Interviewer: The target is a hemerythrin domain-containing protein, and the site is a mostly helical surface with a few loop residues. The binder is an 81-residue minibinder.

Target sequence: MSPMYPAPTYPGVTGVPPASPAAPDALSLLRGGLAAKNANWADLLRSGLRQLRDDLREHIAAMEGPDGLYDEVRRSDPRLACAVTRLRREHGLLSAMVDDLSARVDHEPNDPADLNAVRPRIRTLLKQWAGHRRRDNQRAYDAMSLDIGGQD

Starting binder: MSEELRELKRELLRVFREFVNAEEEESSGSGGFQFYFAARELFREAQEAGLEVTREFMEEFRREMDEFQRELEERRRREER

Modelled complex:
């Protein structure tokens, strides 16, 4: 039997392209590059950063692009305007990080010393991306609880 | 809690899990806001049907969401070893 409430139509969902099932996971590639004991660490990091850049661009387009979810959130719940502004700023910082690390890895030899130089920066990028995803999700969950009570 | 509220909670959790699982598999960070809009539509439809969503209901639902996310993070850590 169907649930009492029909399944909703999700605004902005059609604006989020599905990730390719054949595309390698950016985080797995990056973690693999950090753990590599051989000369292919740079290839793994390049591939992971390229995939992360693509993932980030798709995320930004879905959130900030025309008919994106951030504009829909601001129209629907102005209480989230400051949070959305901070999340937008994080997109810029993440993009700059990915671009900088991509350029550095593209220009460095496959030397273990070069891996040691980039390793903490890749770890910082991974930490910042994970934190962004957590804050993005937390803001959405907080917004649901703000609609309880006498605002009807 | 009425039976209608229990059914709403089950549907909300089902939709939440679907978006979070899809997000984790594809490294996308957009699942939370997609869920937010889906949940808003469910609440709007419940309100139109005369169902009263209480603060206690929302707090319980939020606790269940948080528990699922912690469980998923622990599972992902084990799988990344």
């Amino acid at each position: 039997m169907s649930p009492m409430y029909p399944a909703p139509t999700y605004p902005g969902v059609t604006g989020v392209p599905p990730a390719s099932p054949a595309a390698p996971d950016a985080l797995s590639l990056l973690r693999g590059g950090l753990a590599a004991k051989n000369a292919n660490w740079a290839d793994l990091l390049r591939s992971g950063l390229r995939q992360l850049r693509d993932d980030l661009r798709e995320h930004i387009a879905a959130m900030e692009g025309p008919d994106g979810l951030y504009d829909e959130v601001r129209r629907s719940d102005p209480r989230l305007a400051c949070a959305v502004t901070r999340l937008r700023r994080e997109h810029g910082l993440l993009s700059a990080m990915v671009d900088d690390l991509s350029a550095r890895v593209d220009h460095e030899p496959n030397d273990p010393a070069d891996l040691n130089a980039v390793r903490p920066r890749i770890r910082t990028l991974l930490k910042q991306w994970a934190g962004h995803r957590r804050r993005d999700n937390q803001r959405a969950y907080d917004a649901m609880s703000l609609d309880i009570g006498g605002q009807d | 809690m009425s039976e209608e509220l229990r059914e709403l909670k089950r549907e909300l959790l089902r939709v939440f899990r679907e978006f979070v699982n899809a997000e984790e598999e594809e490294s996308s960070g957009s699942g939370g806001f997609q869920f937010y809009f889906a949940a808003r539509e469910l609440f709007r439809e419940a309100q139109e049907a005369g169902l009263e969503v209480t603060r206690e209901f929302m707090e319980e639902f939020r606790r269940e969401m948080d528990e699922f996310q912690r469980e998923l993070e622990e599972r992902r850590r084990r799988e990344e070893r």

What are the comparisons based on?

Designer: All structures and binding effects are computed by a model, not measured. Each variant is compared with the parent sequence, meaning the best design so far.

Interviewer: Does F43->L, in the binder's second helix, weaken binding?

Designer: No, it strengthens predicted binding. The starting design cannot be placed reliably on the target, whereas this variant settles with L43 against target I148. Leucine probably fits there better than the bulkier ring. This becomes the parent sequence.

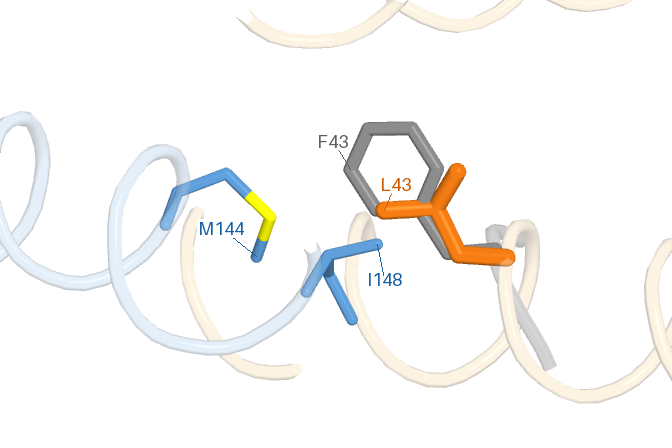
F43->L beside target M144 and I148, with the old side chain gray, the new one orange and target residues blue. Each close-up shows one of several predicted models, with close polar atoms joined by dashes; the text counts only contacts that most of the models share.

Interviewer: Can the neighboring L42->M variant out-bind the parent sequence?

Designer: No, the prediction is a tie. Binder L42 only grazes target Y5, and methionine finds no lasting partner. The pose shifts, pairing binder E26 with target R31 in a salt bridge but bringing binder R76 near the similarly charged target R134. Those effects may cancel, and L42 stays.

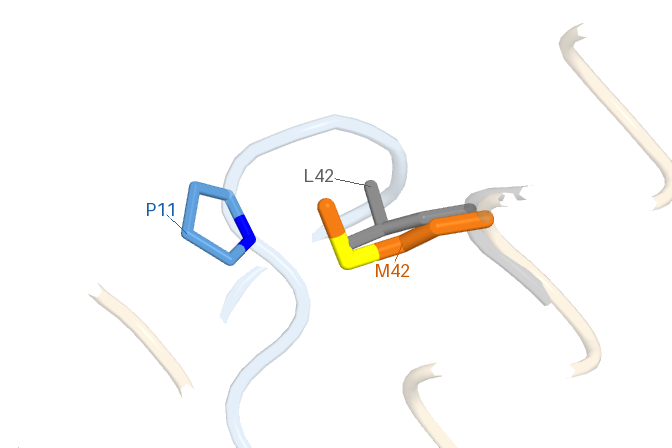
L42->M near target P11, with the old binder laid onto the new pose.

Interviewer: Would Q47->R, further along that helix, be worth keeping?

Designer: Not especially; computed binding barely changes. Although the pose moves, neither side chain holds a contact with the target, so the added charge has no evident partner.

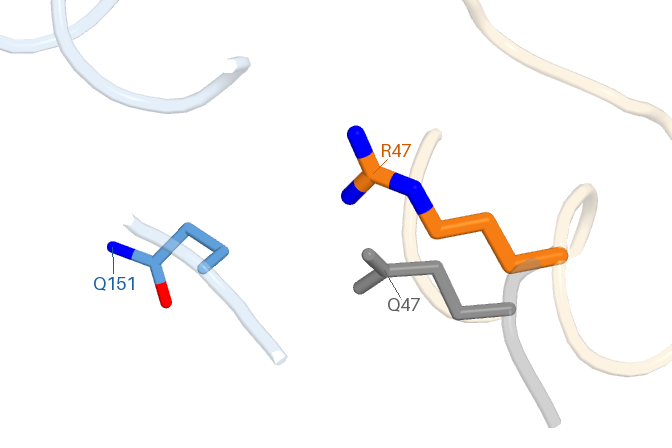
Q47->R with target Q151.

Interviewer: Does E7->W, in the first helix, weaken binding?

Designer: No, modelled binding looks unaffected. Binder E7 rests on target Y5, while tryptophan rests on target M4 instead, and binder Q34 gains contact with target L69. Trading one partner for another seems to offer little, so E7 remains.

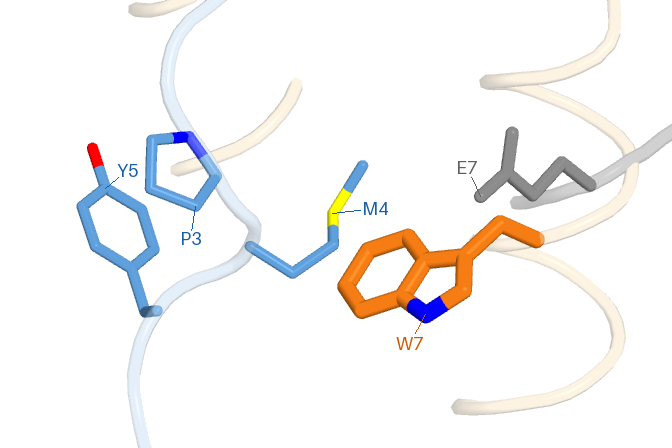
E7->W with target P3, M4 and Y5.

Interviewer: Can Q34->E, in the second helix, beat the parent sequence?

Designer: No, it is predicted to fall short. Binder Q34 brushes target G12 and L69, and with glutamate the binder has no dependable placement. A negative charge may be unwelcome beside those nonpolar residues.

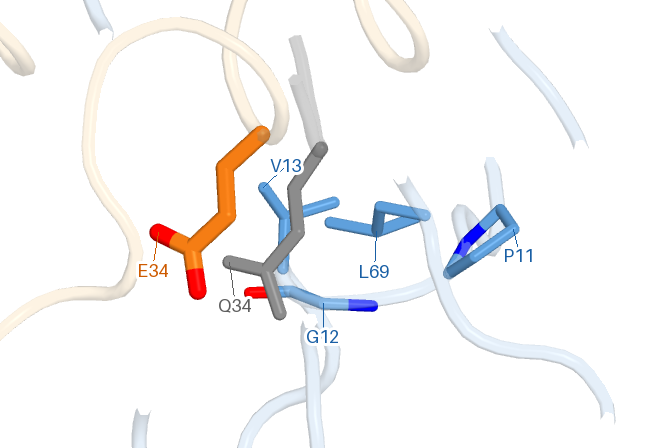
Q34->E with target P11, G12, V13 and L69.

Interviewer: If L8->F were adopted in the first helix, would it help?

Designer: No, expected binding declines. Binder L8 has no regular target partner, yet phenylalanine leaves the pose uncertain. The contacts don't explain this; the ring might disturb the binder's own packing.

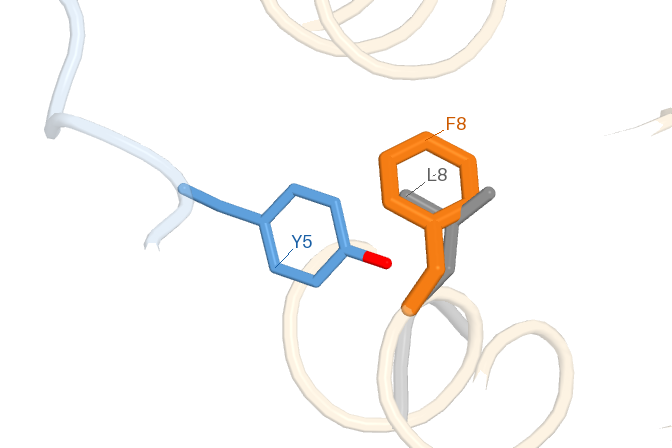
L8->F near target Y5, with the variant laid onto the earlier pose.

Interviewer: Does Y36->R, in the second helix, weaken binding?

Designer: Yes, in the prediction it does. Binder Y36 lies against target A143 and M144, and with arginine no clear binding mode emerges. That nonpolar patch probably suits an aromatic ring better than a flexible, charged chain.

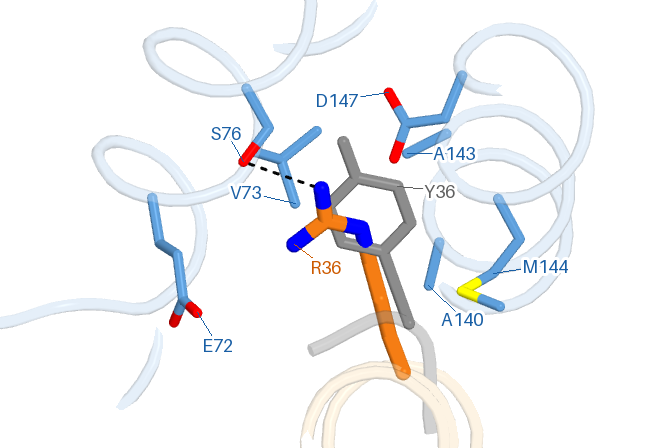
Y36->R with target residues including E72, A143, M144 and D147.

Interviewer: Can M58->A, in the third helix, out-bind the parent sequence?

Designer: Yes, it is predicted to. Alanine keeps methionine's contact with target I148 while the pose adjusts. Binder V20 now meets target Y141, binder E26 forms a salt bridge with target R31, and binder Y36 hydrogen-bonds to target D147. The smaller side chain may let the whole binder seat better. A58 joins L43 in the parent sequence.

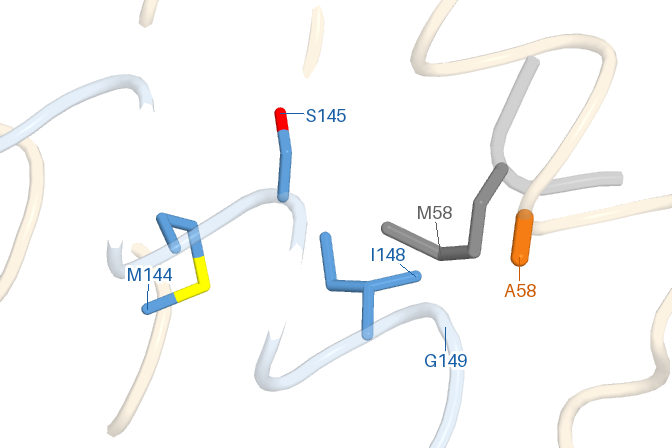
M58->A with target M144, S145, I148 and G149.

Interviewer: Would going smaller still, with A58->G, be worthwhile?

Designer: No, computed binding drops. Glycine only skims target I148 and G149. In the shifted pose binder F37 reaches target E72, but binder Y36 loses its packing against target L69 and E72. Alanine's methyl group seems useful, and glycine may also loosen the helix.

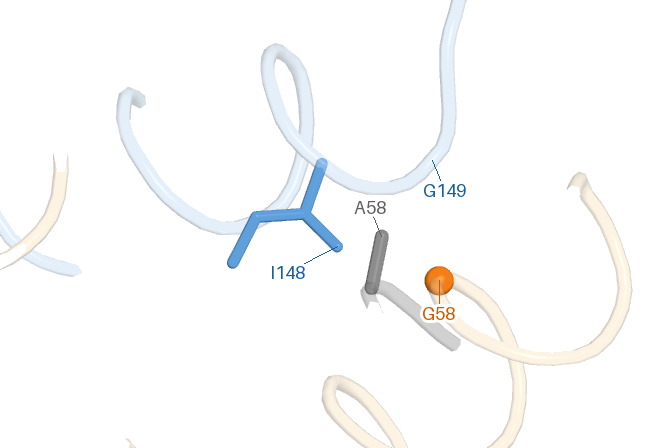
A58->G with target I148 and G149.

Interviewer: Does A58->L weaken binding?

Designer: Yes, predicted binding falls sharply. Alanine sits against target I148, but leucine leaves the model unsure where the binder goes. The space appears tight: flexible methionine may adapt to it at some cost, while branched leucine cannot. A58 stays.

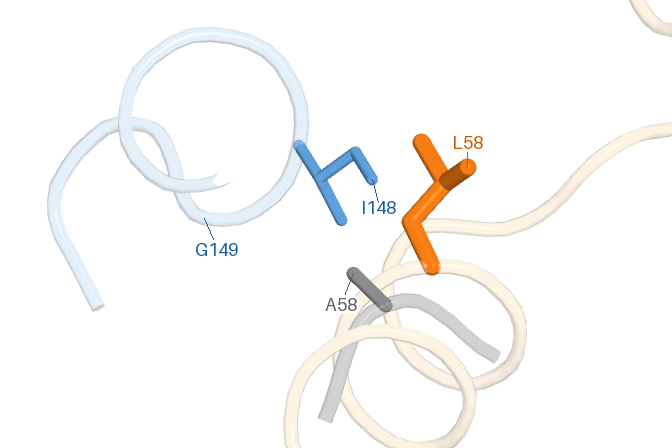
A58->L with target I148 and G149.

Interviewer: Can S30->V, at the start of the second helix, outdo the parent sequence?

Designer: No, its modelled binding is weaker. Binder S30 lightly touches target H59 and N137, and valine keeps neither contact. Short and branched close to the backbone, valine may suit the helix poorly without reaching the target.

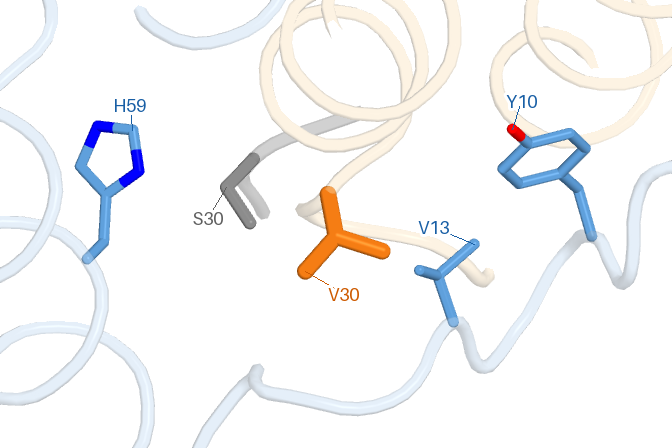
S30->V with target Y10, V13 and H59.

Interviewer: Would F61->M, in the third helix, be worth adopting?

Designer: No, predicted binding declines. Both side chains contact target I148, but the pose changes. Binder E26 loses target L27 and R31, and binder Y36 stops packing against target E72. New hydrogen bonds, from binder E26 to target R133 and binder S27 to target D55, apparently don't compensate. The rigid ring may help hold the binder's orientation.

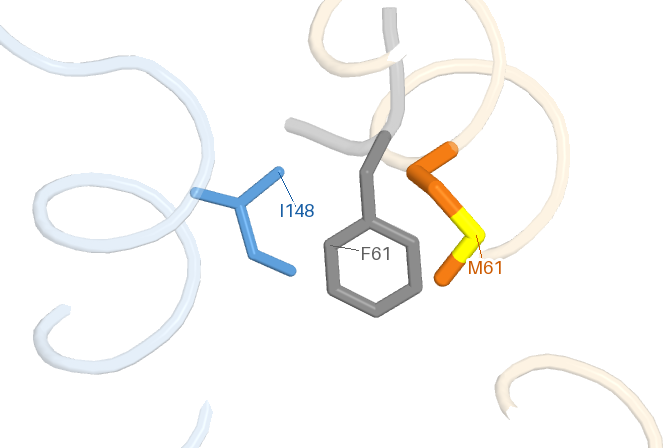
F61->M with target I148.

Interviewer: Does S30->M weaken binding?

Designer: No, it greatly strengthens computed binding. Where serine made only glancing contacts, methionine lies across target E58, H59 and A62. Its long, unbranched chain probably reaches a surface that serine and valine cannot.

The pose also shifts. Binder S27 meets target L27, binder F37 meets target E72, and binder Y36 hydrogen-bonds to target R75. Meanwhile binder E26 gives up target L27 and R31, and binder F33 leaves target L69. M30 enters the parent sequence.

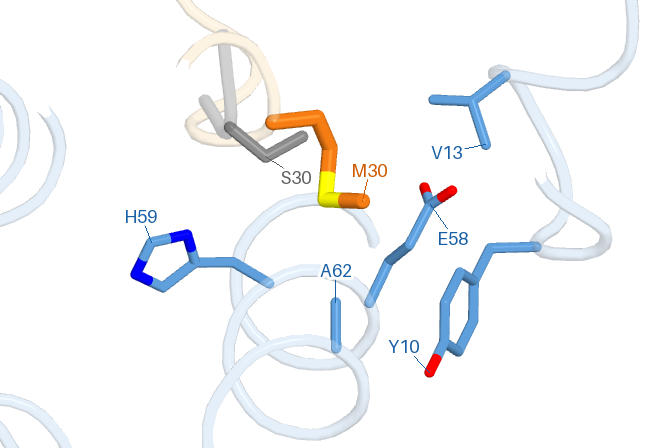
S30->M with target Y10, V13, E58, H59 and A62.

Interviewer: Can the same mutation in the preceding loop, S27->M, out-bind that parent sequence?

Designer: No, it falls far short in the prediction. Binder S27 nestles against target L27 and makes a backbone hydrogen bond to target W129, whereas methionine merely brushes target L27 and R133. As the binder moves, its E23 and F33 pick up target N137 and Y70, respectively. However, binder G29 loses its backbone hydrogen bond to target H59, binder M30 leaves target E58, and binder F33 leaves target A62. The loop seems to need a small residue here to sit close.

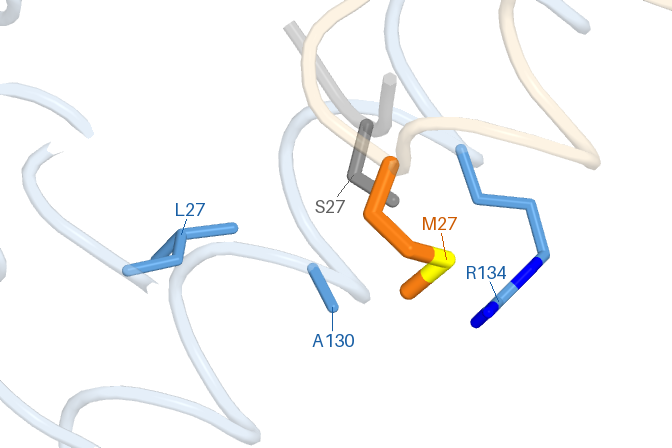
S27->M near target L27, A130 and R134, with the old binder laid onto the new pose.

Interviewer: Would L43->G be worth keeping?

Designer: No, expected binding declines steeply. Binder L43 now covers target M144 and I148, and without its side chain no reliable pose remains. Since phenylalanine also does worse than leucine, the position seems to need a medium-sized hydrophobic group.

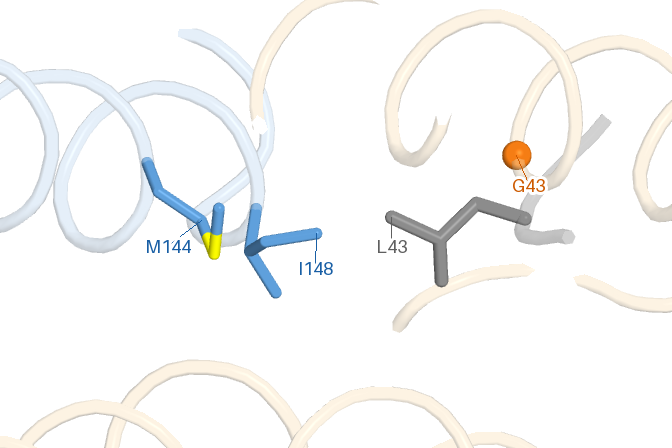
L43->G with target M144 and I148.

Interviewer: Does L42->F weaken binding?

Designer: Yes, by a large predicted margin. Binder L42 has no consistent target contact, while phenylalanine meets target P8 in a different pose. That new contact may come at the expense of a better overall arrangement.

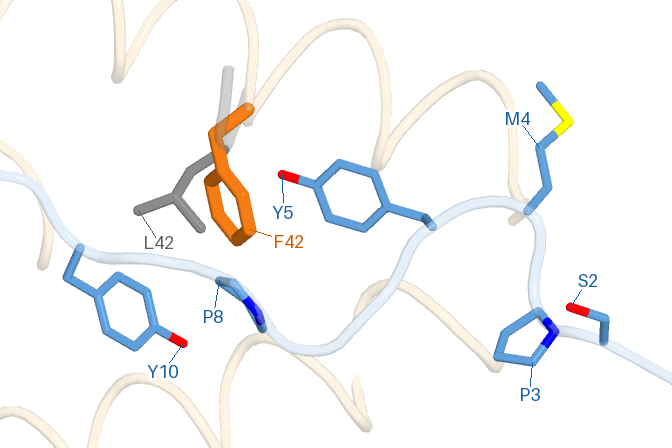
L42->F with target residues including Y5, P8 and Y10.

Interviewer: Which design ranks highest overall?

Designer: The one carrying F43->L, M58->A and S30->M. Its predicted binding is far better than the starting design's, and its interface is modelled with confidence.

Its sequence is: MSEELRELKRELLRVFREFVNAEEEESSGMGGFQFYFAARELLREAQEAGLEVTREFAEEFRREMDEFQRELEERRRREER

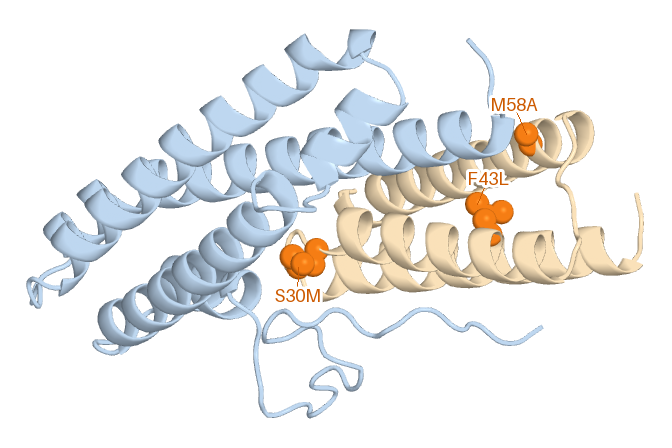
The whole final complex, with the target pale blue, the binder pale orange and side chains that differ from the start as orange spheres.

Interviewer: What does this target want from a binder?

Designer: The predictions favor hydrophobic cover over target Y141, M144 and I148. Binder F16, V20 and F35 meet Y141; binder F35, Y36, A39 and L43 meet M144; and binder L43, F57, A58 and F61 surround I148. Size matters, with leucine preferred at binder position 43, alanine at 58, and aromatic rings at 36 and 61.

They also favor a long, flexible hydrophobic residue at binder position 30, reaching target E58, H59 and A62, and a small one at binder position 27. Around that loop, backbone hydrogen bonds link binder S27, G29 and G32 to target W129, H59 and N137. Binder Y36 hydrogen-bonds to target E72, R75 and D147. Binder E23 and R40 form salt bridges with target R133 and E72, though no variant tests those directly.

On the binder, the predictions argue against glutamate at 34, arginine at 36, valine at 30, glycine at 43 or 58, extra bulk at 27 or 58, and phenylalanine at 8, 42 or 43. The mutations tried at 7 and 47 make little computed difference.